Side-chain requirements for a minibinder against a Brassicaceae LOB domain-containing protein

A lone tryptophan stands out among the leucines and charged residues of a largely helical site on the target, a LOB domain-containing protein from Brassicaceae.

Target sequence: MEALGTDTKHGRCCVCMVKNKICTRKCEFAAYFPNEMQDDYEAATKLFGTQNIIRMMKLAAHEQKHLLASSILKEGAAWTDDNIGGGYGVIQKLRWEIELHEASLSKIRMKISEEKKQLVLLSNQYI

Starting minibinder, 90 residues: MSDEEIVRRIASFLRVEKIVLSGKKGMGEALEIIEEMLELIEKTLSKEALEALLEALRRLAEIFRKAGEDELAELEERNAKIVEEAIKKA

Backbone model:
Amino acid sequence: MEALGTDTKHGRCCVCMVKNKICTRKCEFAAYFPNEMQDDYEAATKLFGTQNIIRMMKLAAHEQKHLLASSILKEGAAWTDDNIGGGYGVIQKLRWEIELHEASLSKIRMKISEEKKQLVLLSNQYI
Amino acid sequence: MSDEEIVRRIASFLRVEKIVLSGKKGMGEALEIIEEMLELIEKTLSKEALEALLEALRRLAEIFRKAGEDELAELEERNAKIVEEAIKKA
Repeated sequence: MEALGTDTKHGRCCVCMVKNKICTRKCEFAAYFPNEMQDDYEAATKLFGTQNIIRMMKLAAHEQKHLLASSILKEGAAWTDDNIGGGYGVIQKLRWEIELHEASLSKIRMKISEEKKQLVLLSNQYI
Repeated sequence: MSDEEIVRRIASFLRVEKIVLSGKKGMGEALEIIEEMLELIEKTLSKEALEALLEALRRLAEIFRKAGEDELAELEERNAKIVEEAIKKA
């Protein structure tokens, strides 16, 4: 059972699938890029390049690898959404837009807070 | 590839690189530069960001070379070349 050359429950992981390689139980990418993430992984390879994905995964500390893989796939999914009007794509695009607006609002709030502090300092000077 | 697409690609690289660097020692300056670039991209989506991005990517490459992170340095140098080419076309 173990010598089939694929992850027996999920098929070849995305990395092995793209490379057309046997995916063994010792594959260092199977846990991070399972077969069901094929569409997102393919988009990620167009965005980053297959070699850059592999290099970044190898460079990351072990405890960061799951977060990194998730982020790589998220970026790939967001990239695909720009050209496709699917329901999943629309939700991710809206989520990205909300994150951008929240970051922009946070920055504006920081600037307002700074200006309020400056006004208080100036009014205390002139009393 | 449009200037906006280039900037979006760079932002995607920076977001995933942030994760790689968060697990490495001595990368505080690199992480600050990445955060500043992501903030710039959010504010200024295309034209003026390219020149600032080019300088920041070159600085990141220098930091990575000094730290012995040659593969990351090469990545930033390639992205810098893409940005440089885009500036020449404009």

All structures and all changes in binding described here were computed, and none was checked by experiment. In the starting model, binder helix 1 lay along the site, from target Trp79 and Asp82 to Leu59 and Leu68. Each candidate carried one binder mutation and was compared with the reference, meaning the best design up to that point. Only a mutation that improved on the reference was carried forward.

(1) The mutation p.Glu42Val, when placed in the starting design, seemed highly unfavourable to predicted binding. Glu42, in binder helix 2, had rested against target Leu100, whereas the valine candidate could not be placed reliably on the target. Valine's poor fit to helices may have contributed, but there were no dependable new contacts to examine.

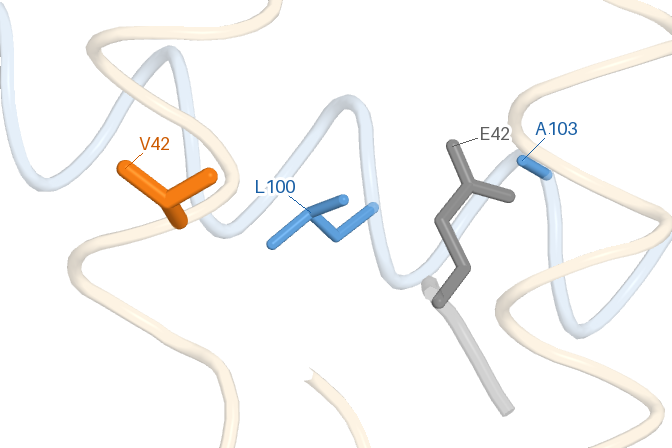
The p.Glu42Val candidate laid onto the earlier pose, with the old side chain in grey, the new one in orange, and target Leu100 and Ala103 in blue. Only one of the repeated predictions is pictured each time, with dashes for its possible hydrogen bonds; only those that persist from model to model count as bonds in the text.

(2) Predicted binding after p.Gly23Thr was worse than that of the reference. Gly23, at the end of binder helix 1, had grazed target Ala61, and threonine lay against target Gln64 instead. That contact perhaps failed to repay the cost of a branched side chain where the helix turns into a loop.

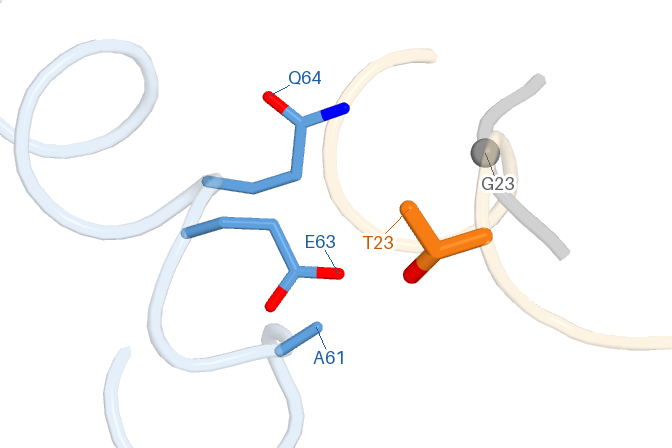
The site of p.Gly23Thr, with target Ala61, Glu63 and Gln64.

(3) Under p.Arg9Lys, interaction with the target was predicted to be favoured. In binder helix 1, lysine preserved arginine's packing against target Leu47 and Trp79 but gave up the hydrogen bond to the Leu47 backbone, and the pose shifted. The hydrocarbon stem therefore appeared to matter more than that bond. This candidate became the reference.

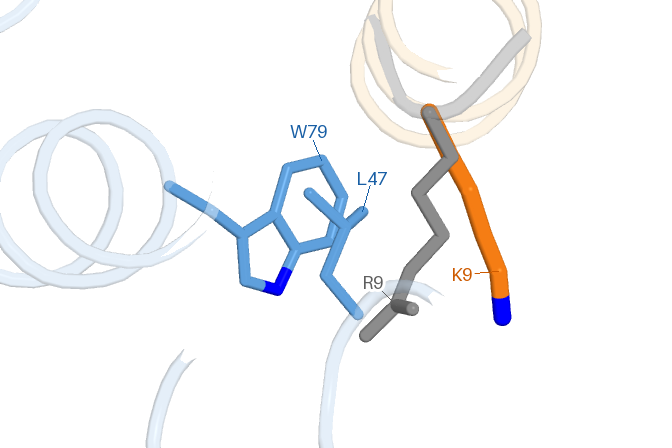
The site of p.Arg9Lys, with target Leu47 and Trp79 and the old binder laid onto the new pose.

(4) In the model, p.Glu71Asn seemed unfavourable to binding. Glu71, in binder helix 4, had only brushed target Arg55 and Leu59. Asparagine settled against Arg55, and binder Lys24 gained packing with target Leu59. Removing a negative charge near the arginine may have outweighed this closer fit.

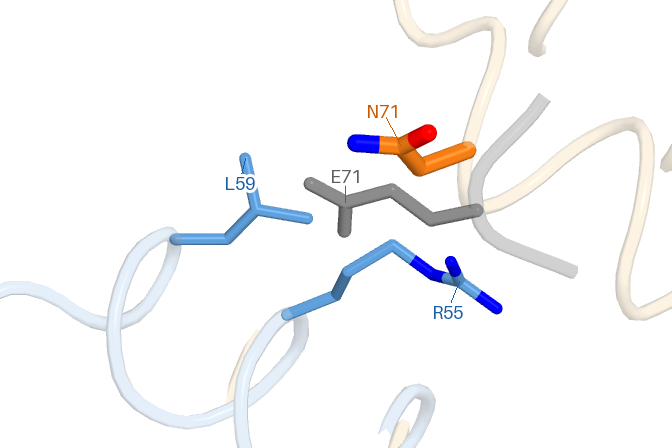
The site of p.Glu71Asn, with target Arg55 and Leu59.

(5) Computed binding after p.Ile33Arg was far worse than that of the reference. Neither side chain at this position in binder helix 2 made lasting contact with the target. The effect was presumably indirect, with a long, charged residue disturbing the packing of the binder's own helices.

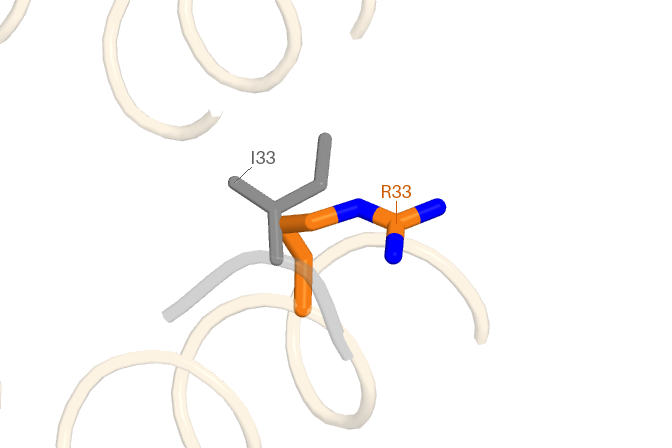
The site of p.Ile33Arg, with no target residue close enough to draw.

(6) With p.Ser12Met, interaction was predicted to be strongly disfavoured. Ser12, in binder helix 1, had nestled against target Leu47, Phe48 and Glu75, hydrogen bonding to the glutamate. Methionine lost that bond and the Phe48 contact while reaching target Ala78 and Trp79. As the pose moved, binder Val20 exchanged target Ala60 for Met56, and binder Glu71 formed a salt bridge with target Arg55. The space apparently suited a small hydroxyl better than a long nonpolar chain.

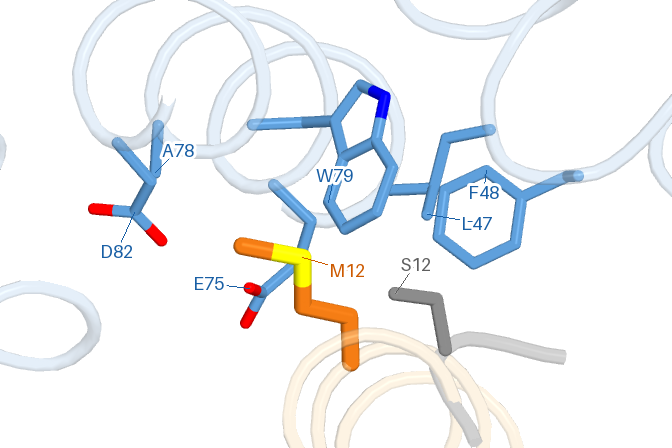
The site of p.Ser12Met, with target Leu47, Phe48, Glu75, Ala78, Trp79 and Asp82.

(7) Placed in the reference, p.Arg15Met seemed very unfavourable to modelled binding. Arg15, in binder helix 1, had formed a salt bridge with target Glu75, which methionine scarcely reached in an altered pose. Since methionine offers length without charge, the lost ion pair was the likely cause.

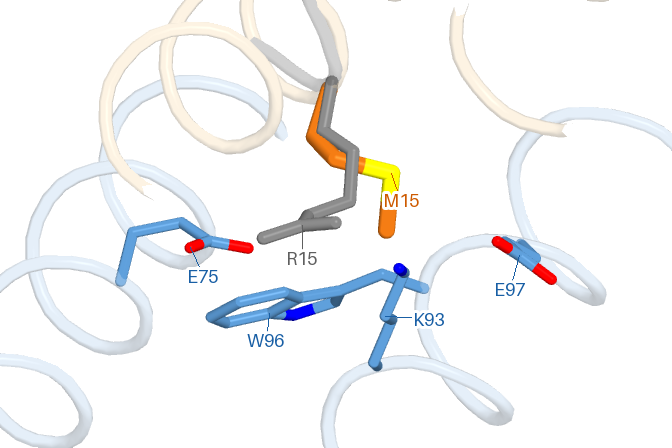
The site of p.Arg15Met, with target Glu75, Lys93, Trp96 and Glu97 and the old binder laid onto the new pose.

(8) Binding after p.Val20Gln was predicted to fall far below that of the reference. Val20, in binder helix 1, had occupied a nonpolar patch formed by target Leu59, Ala60 and Leu68. No trustworthy arrangement emerged for the glutamine candidate, plausibly because a longer side chain ending in a polar amide is costly to bury there.

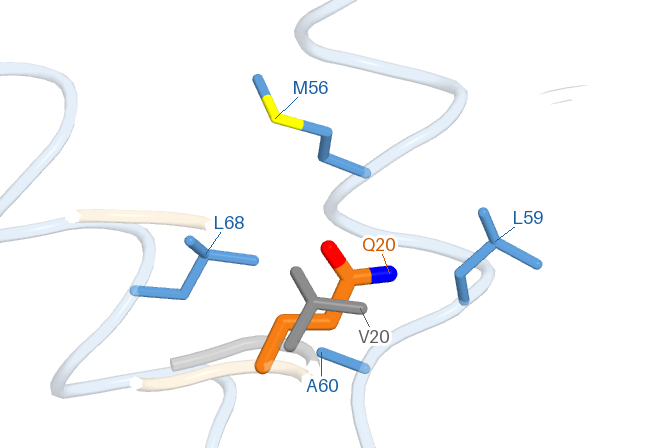
The p.Val20Gln candidate laid onto the earlier pose, with target Met56, Leu59, Ala60 and Leu68.

(9) Under p.Leu45Ala, the computed interaction was favoured. Neither residue at this binder loop position engaged the target consistently, so direct contacts did not explain the gain. The pose changed, possibly because the smaller side chain let the helices settle differently. This candidate, which also carried p.Arg9Lys, became the reference.

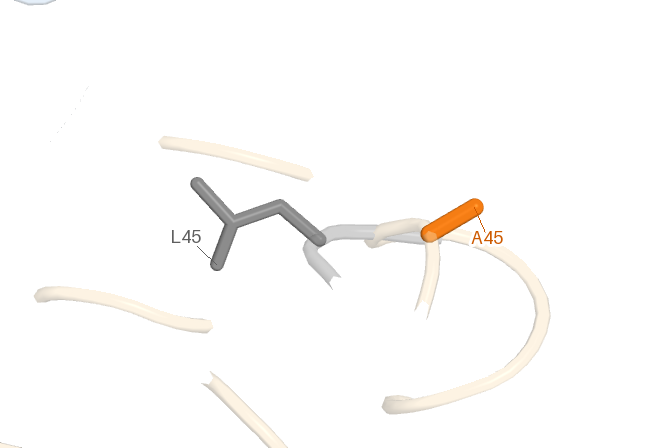
The site of p.Leu45Ala, with the old binder laid onto the new pose and no target residue nearby.

(10) The mutation p.Leu21Ala appeared unfavourable to predicted binding. This position in binder helix 1 had no regular target partner before or after, yet the binder moved. Leucine may have helped to brace the helix beside the interface residue Val20.

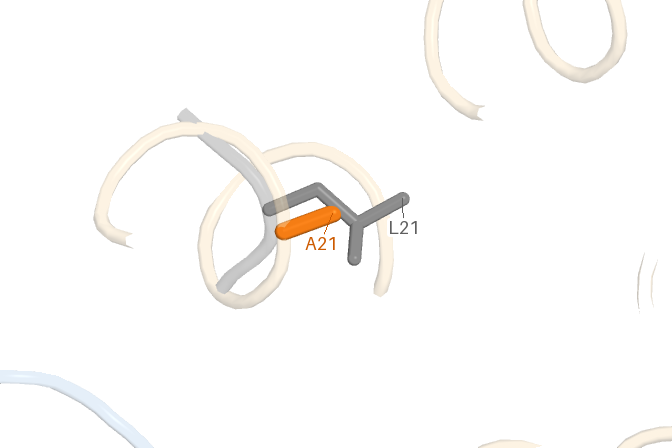
The site of p.Leu21Ala, with the old binder laid onto the new pose and no target residue in range.

(11) Modelled binding after p.Thr44Gly was on par with that of the reference, which was retained. Neither threonine nor glycine in this binder loop kept contact with the target. Elsewhere, binder Leu75 lost its packing against target Met56 without evident cost.

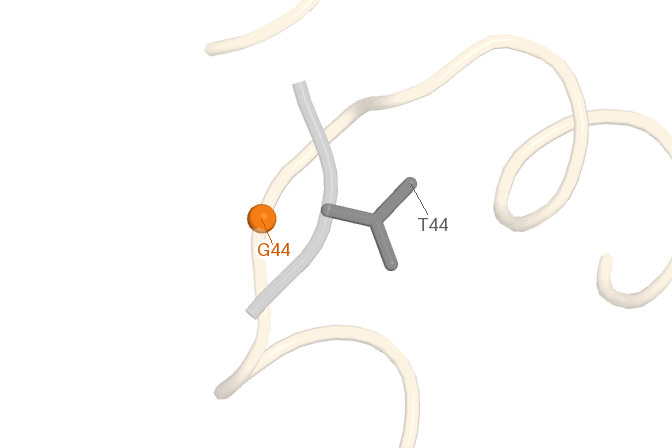
The site of p.Thr44Gly, with no target residue nearby.

(12) With p.Ala67Lys, interaction was expected to be essentially unaffected. This position in binder helix 3 formed no persistent target contact in either form, and the added length and charge were probably accommodated in solvent.

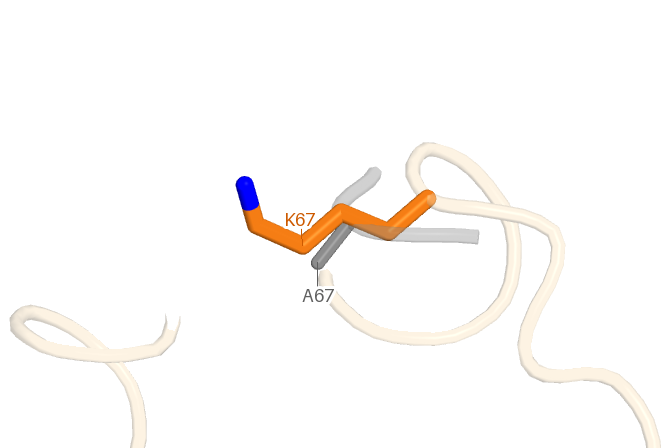
The site of p.Ala67Lys, showing only the binder.

(13) In the reference, p.Ala56Gly seemed inconsequential for computed binding. Neither residue at this position in binder helix 3 held a target contact. Binder Arg8 gained a hydrogen bond to target Asn83 while binder Arg78 lost its bond to target Asn52, changes that may have offset each other.

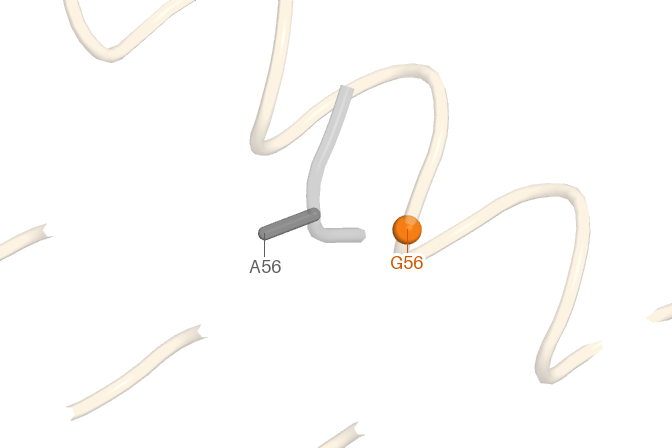
The site of p.Ala56Gly, with no target residue in range.

(14) Predicted binding after p.Phe13Val was much worse than that of the reference. Phe13, in binder helix 1, had spanned target Phe48 and Asn52, but valine reached only Phe48. In the displaced pose, binder Ser12 lost its packing with target Leu47 and Phe48, and binder Val20 traded target Ala60 for Met56. Binder Glu69 gained a salt bridge to target Arg55 and contact with target Leu59, which did not compensate. The large ring thus appeared to help seat the whole helix.

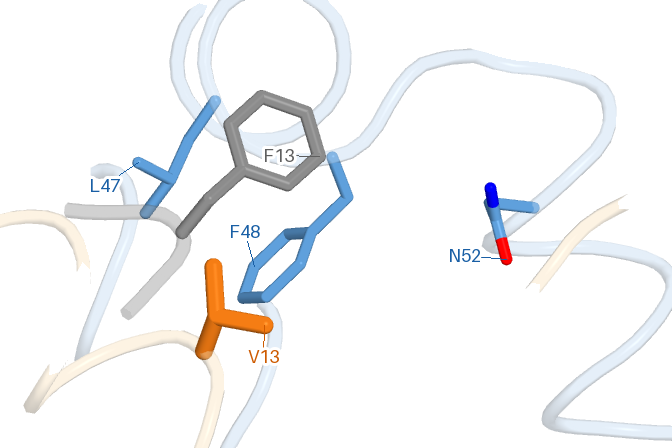
The site of p.Phe13Val, with target Leu47, Phe48 and Asn52.

(15) Under p.Asn79His, the modelled interaction was about as favourable as before. Neither side chain at this position in binder helix 4 met the target steadily. The pose shifted and binder Leu75 parted from target Met56, again suggesting that this contact was dispensable.

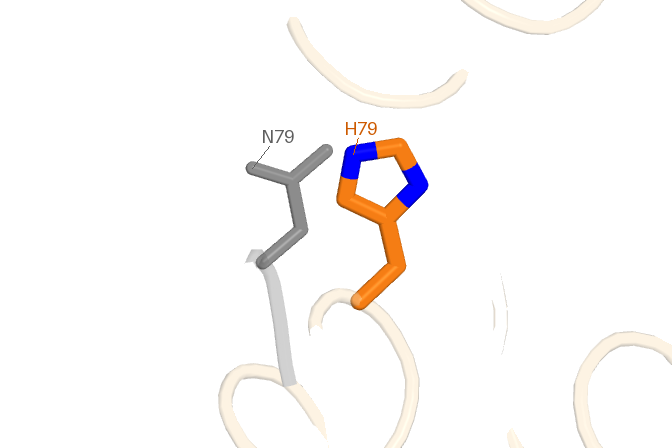
The site of p.Asn79His, showing only the binder.

(16) The mutation p.Ile33Ala seemed to matter little for predicted binding. Like isoleucine, alanine in binder helix 2 had no stable target partner. Its tolerance suggested that the earlier penalty from arginine arose from added charge or length rather than from the loss of isoleucine.

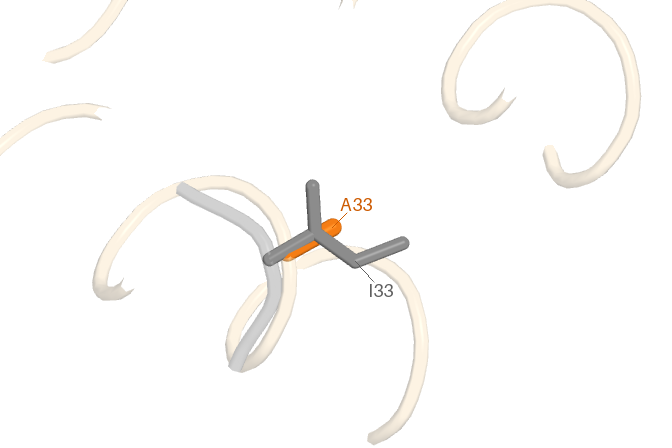
The site of p.Ile33Ala, with no target residue nearby.

(17) Computed binding after p.Asp3Ser was comparable to that of the reference. Near the start of binder helix 1, neither residue made sustained contact with the target. Both suit the first turn of a helix, which may explain the tolerance.

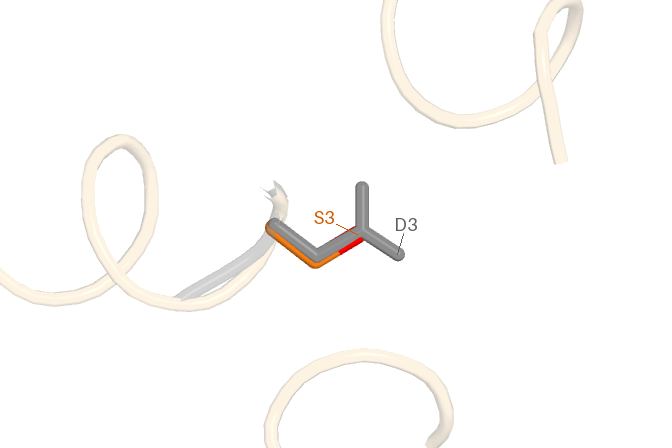
The site of p.Asp3Ser, with the old binder laid onto the new pose and no target residue in range.

(18) With p.Val7Leu, interaction was predicted to be heavily disfavoured. Neither residue at this position in binder helix 1 maintained a target contact, but the pose moved and binder Leu75 left target Met56. That loss had been tolerated in other candidates, so the contacts did not account for the penalty. The larger leucine may have crowded the binder's interior.

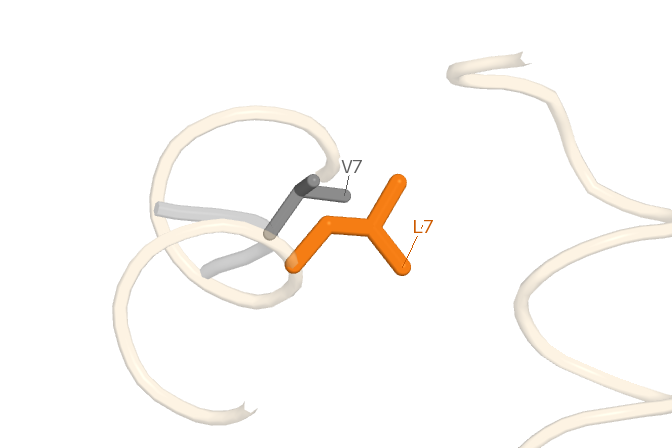
The site of p.Val7Leu, showing only the binder.

The best design overall was p.Arg9Lys + p.Leu45Ala. Its predicted binding was far better than that of the starting design, and its interface was modelled with confidence.

Final sequence: MSDEEIVRKIASFLRVEKIVLSGKKGMGEALEIIEEMLELIEKTASKEALEALLEALRRLAEIFRKAGEDELAELEERNAKIVEEAIKKA

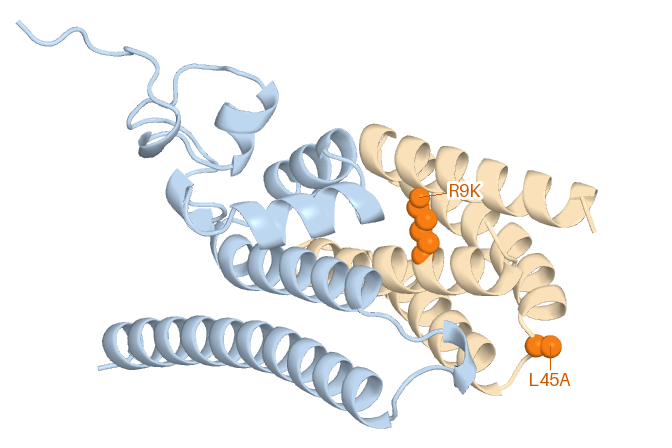
The final complex, with the target in pale blue, the binder in pale orange and the side chains of p.Arg9Lys + p.Leu45Ala as orange spheres.

Taken together, the predictions favoured an interface carried by binder helix 1. Its preferred residues were lysine at position 9 against target Leu47 and Trp79, a small hydrogen-bond donor at 12 and a positive charge at 15 for target Glu75, an aromatic ring at 13 against target Phe48 and Asn52, and a compact nonpolar side chain at 20 for target Leu59, Ala60 and Leu68. Each preference rested on a single comparison. Binder Val16 and Ile19 extended the nonpolar face, binder Arg8 paired with target Asp82, and binder Lys24 and Leu72 met target Leu59, although none of these was varied.

The predictions argued against bulk at binder position 12, a smaller residue at 13, loss of charge at 15 or 71, polarity at 20, and β-branched residues at 23 or 42. New contacts did not rescue candidates that disturbed the seating of helix 1. Away from the interface, the models favoured alanine at binder position 45, retention of Val7 and Leu21, and avoidance of arginine at 33.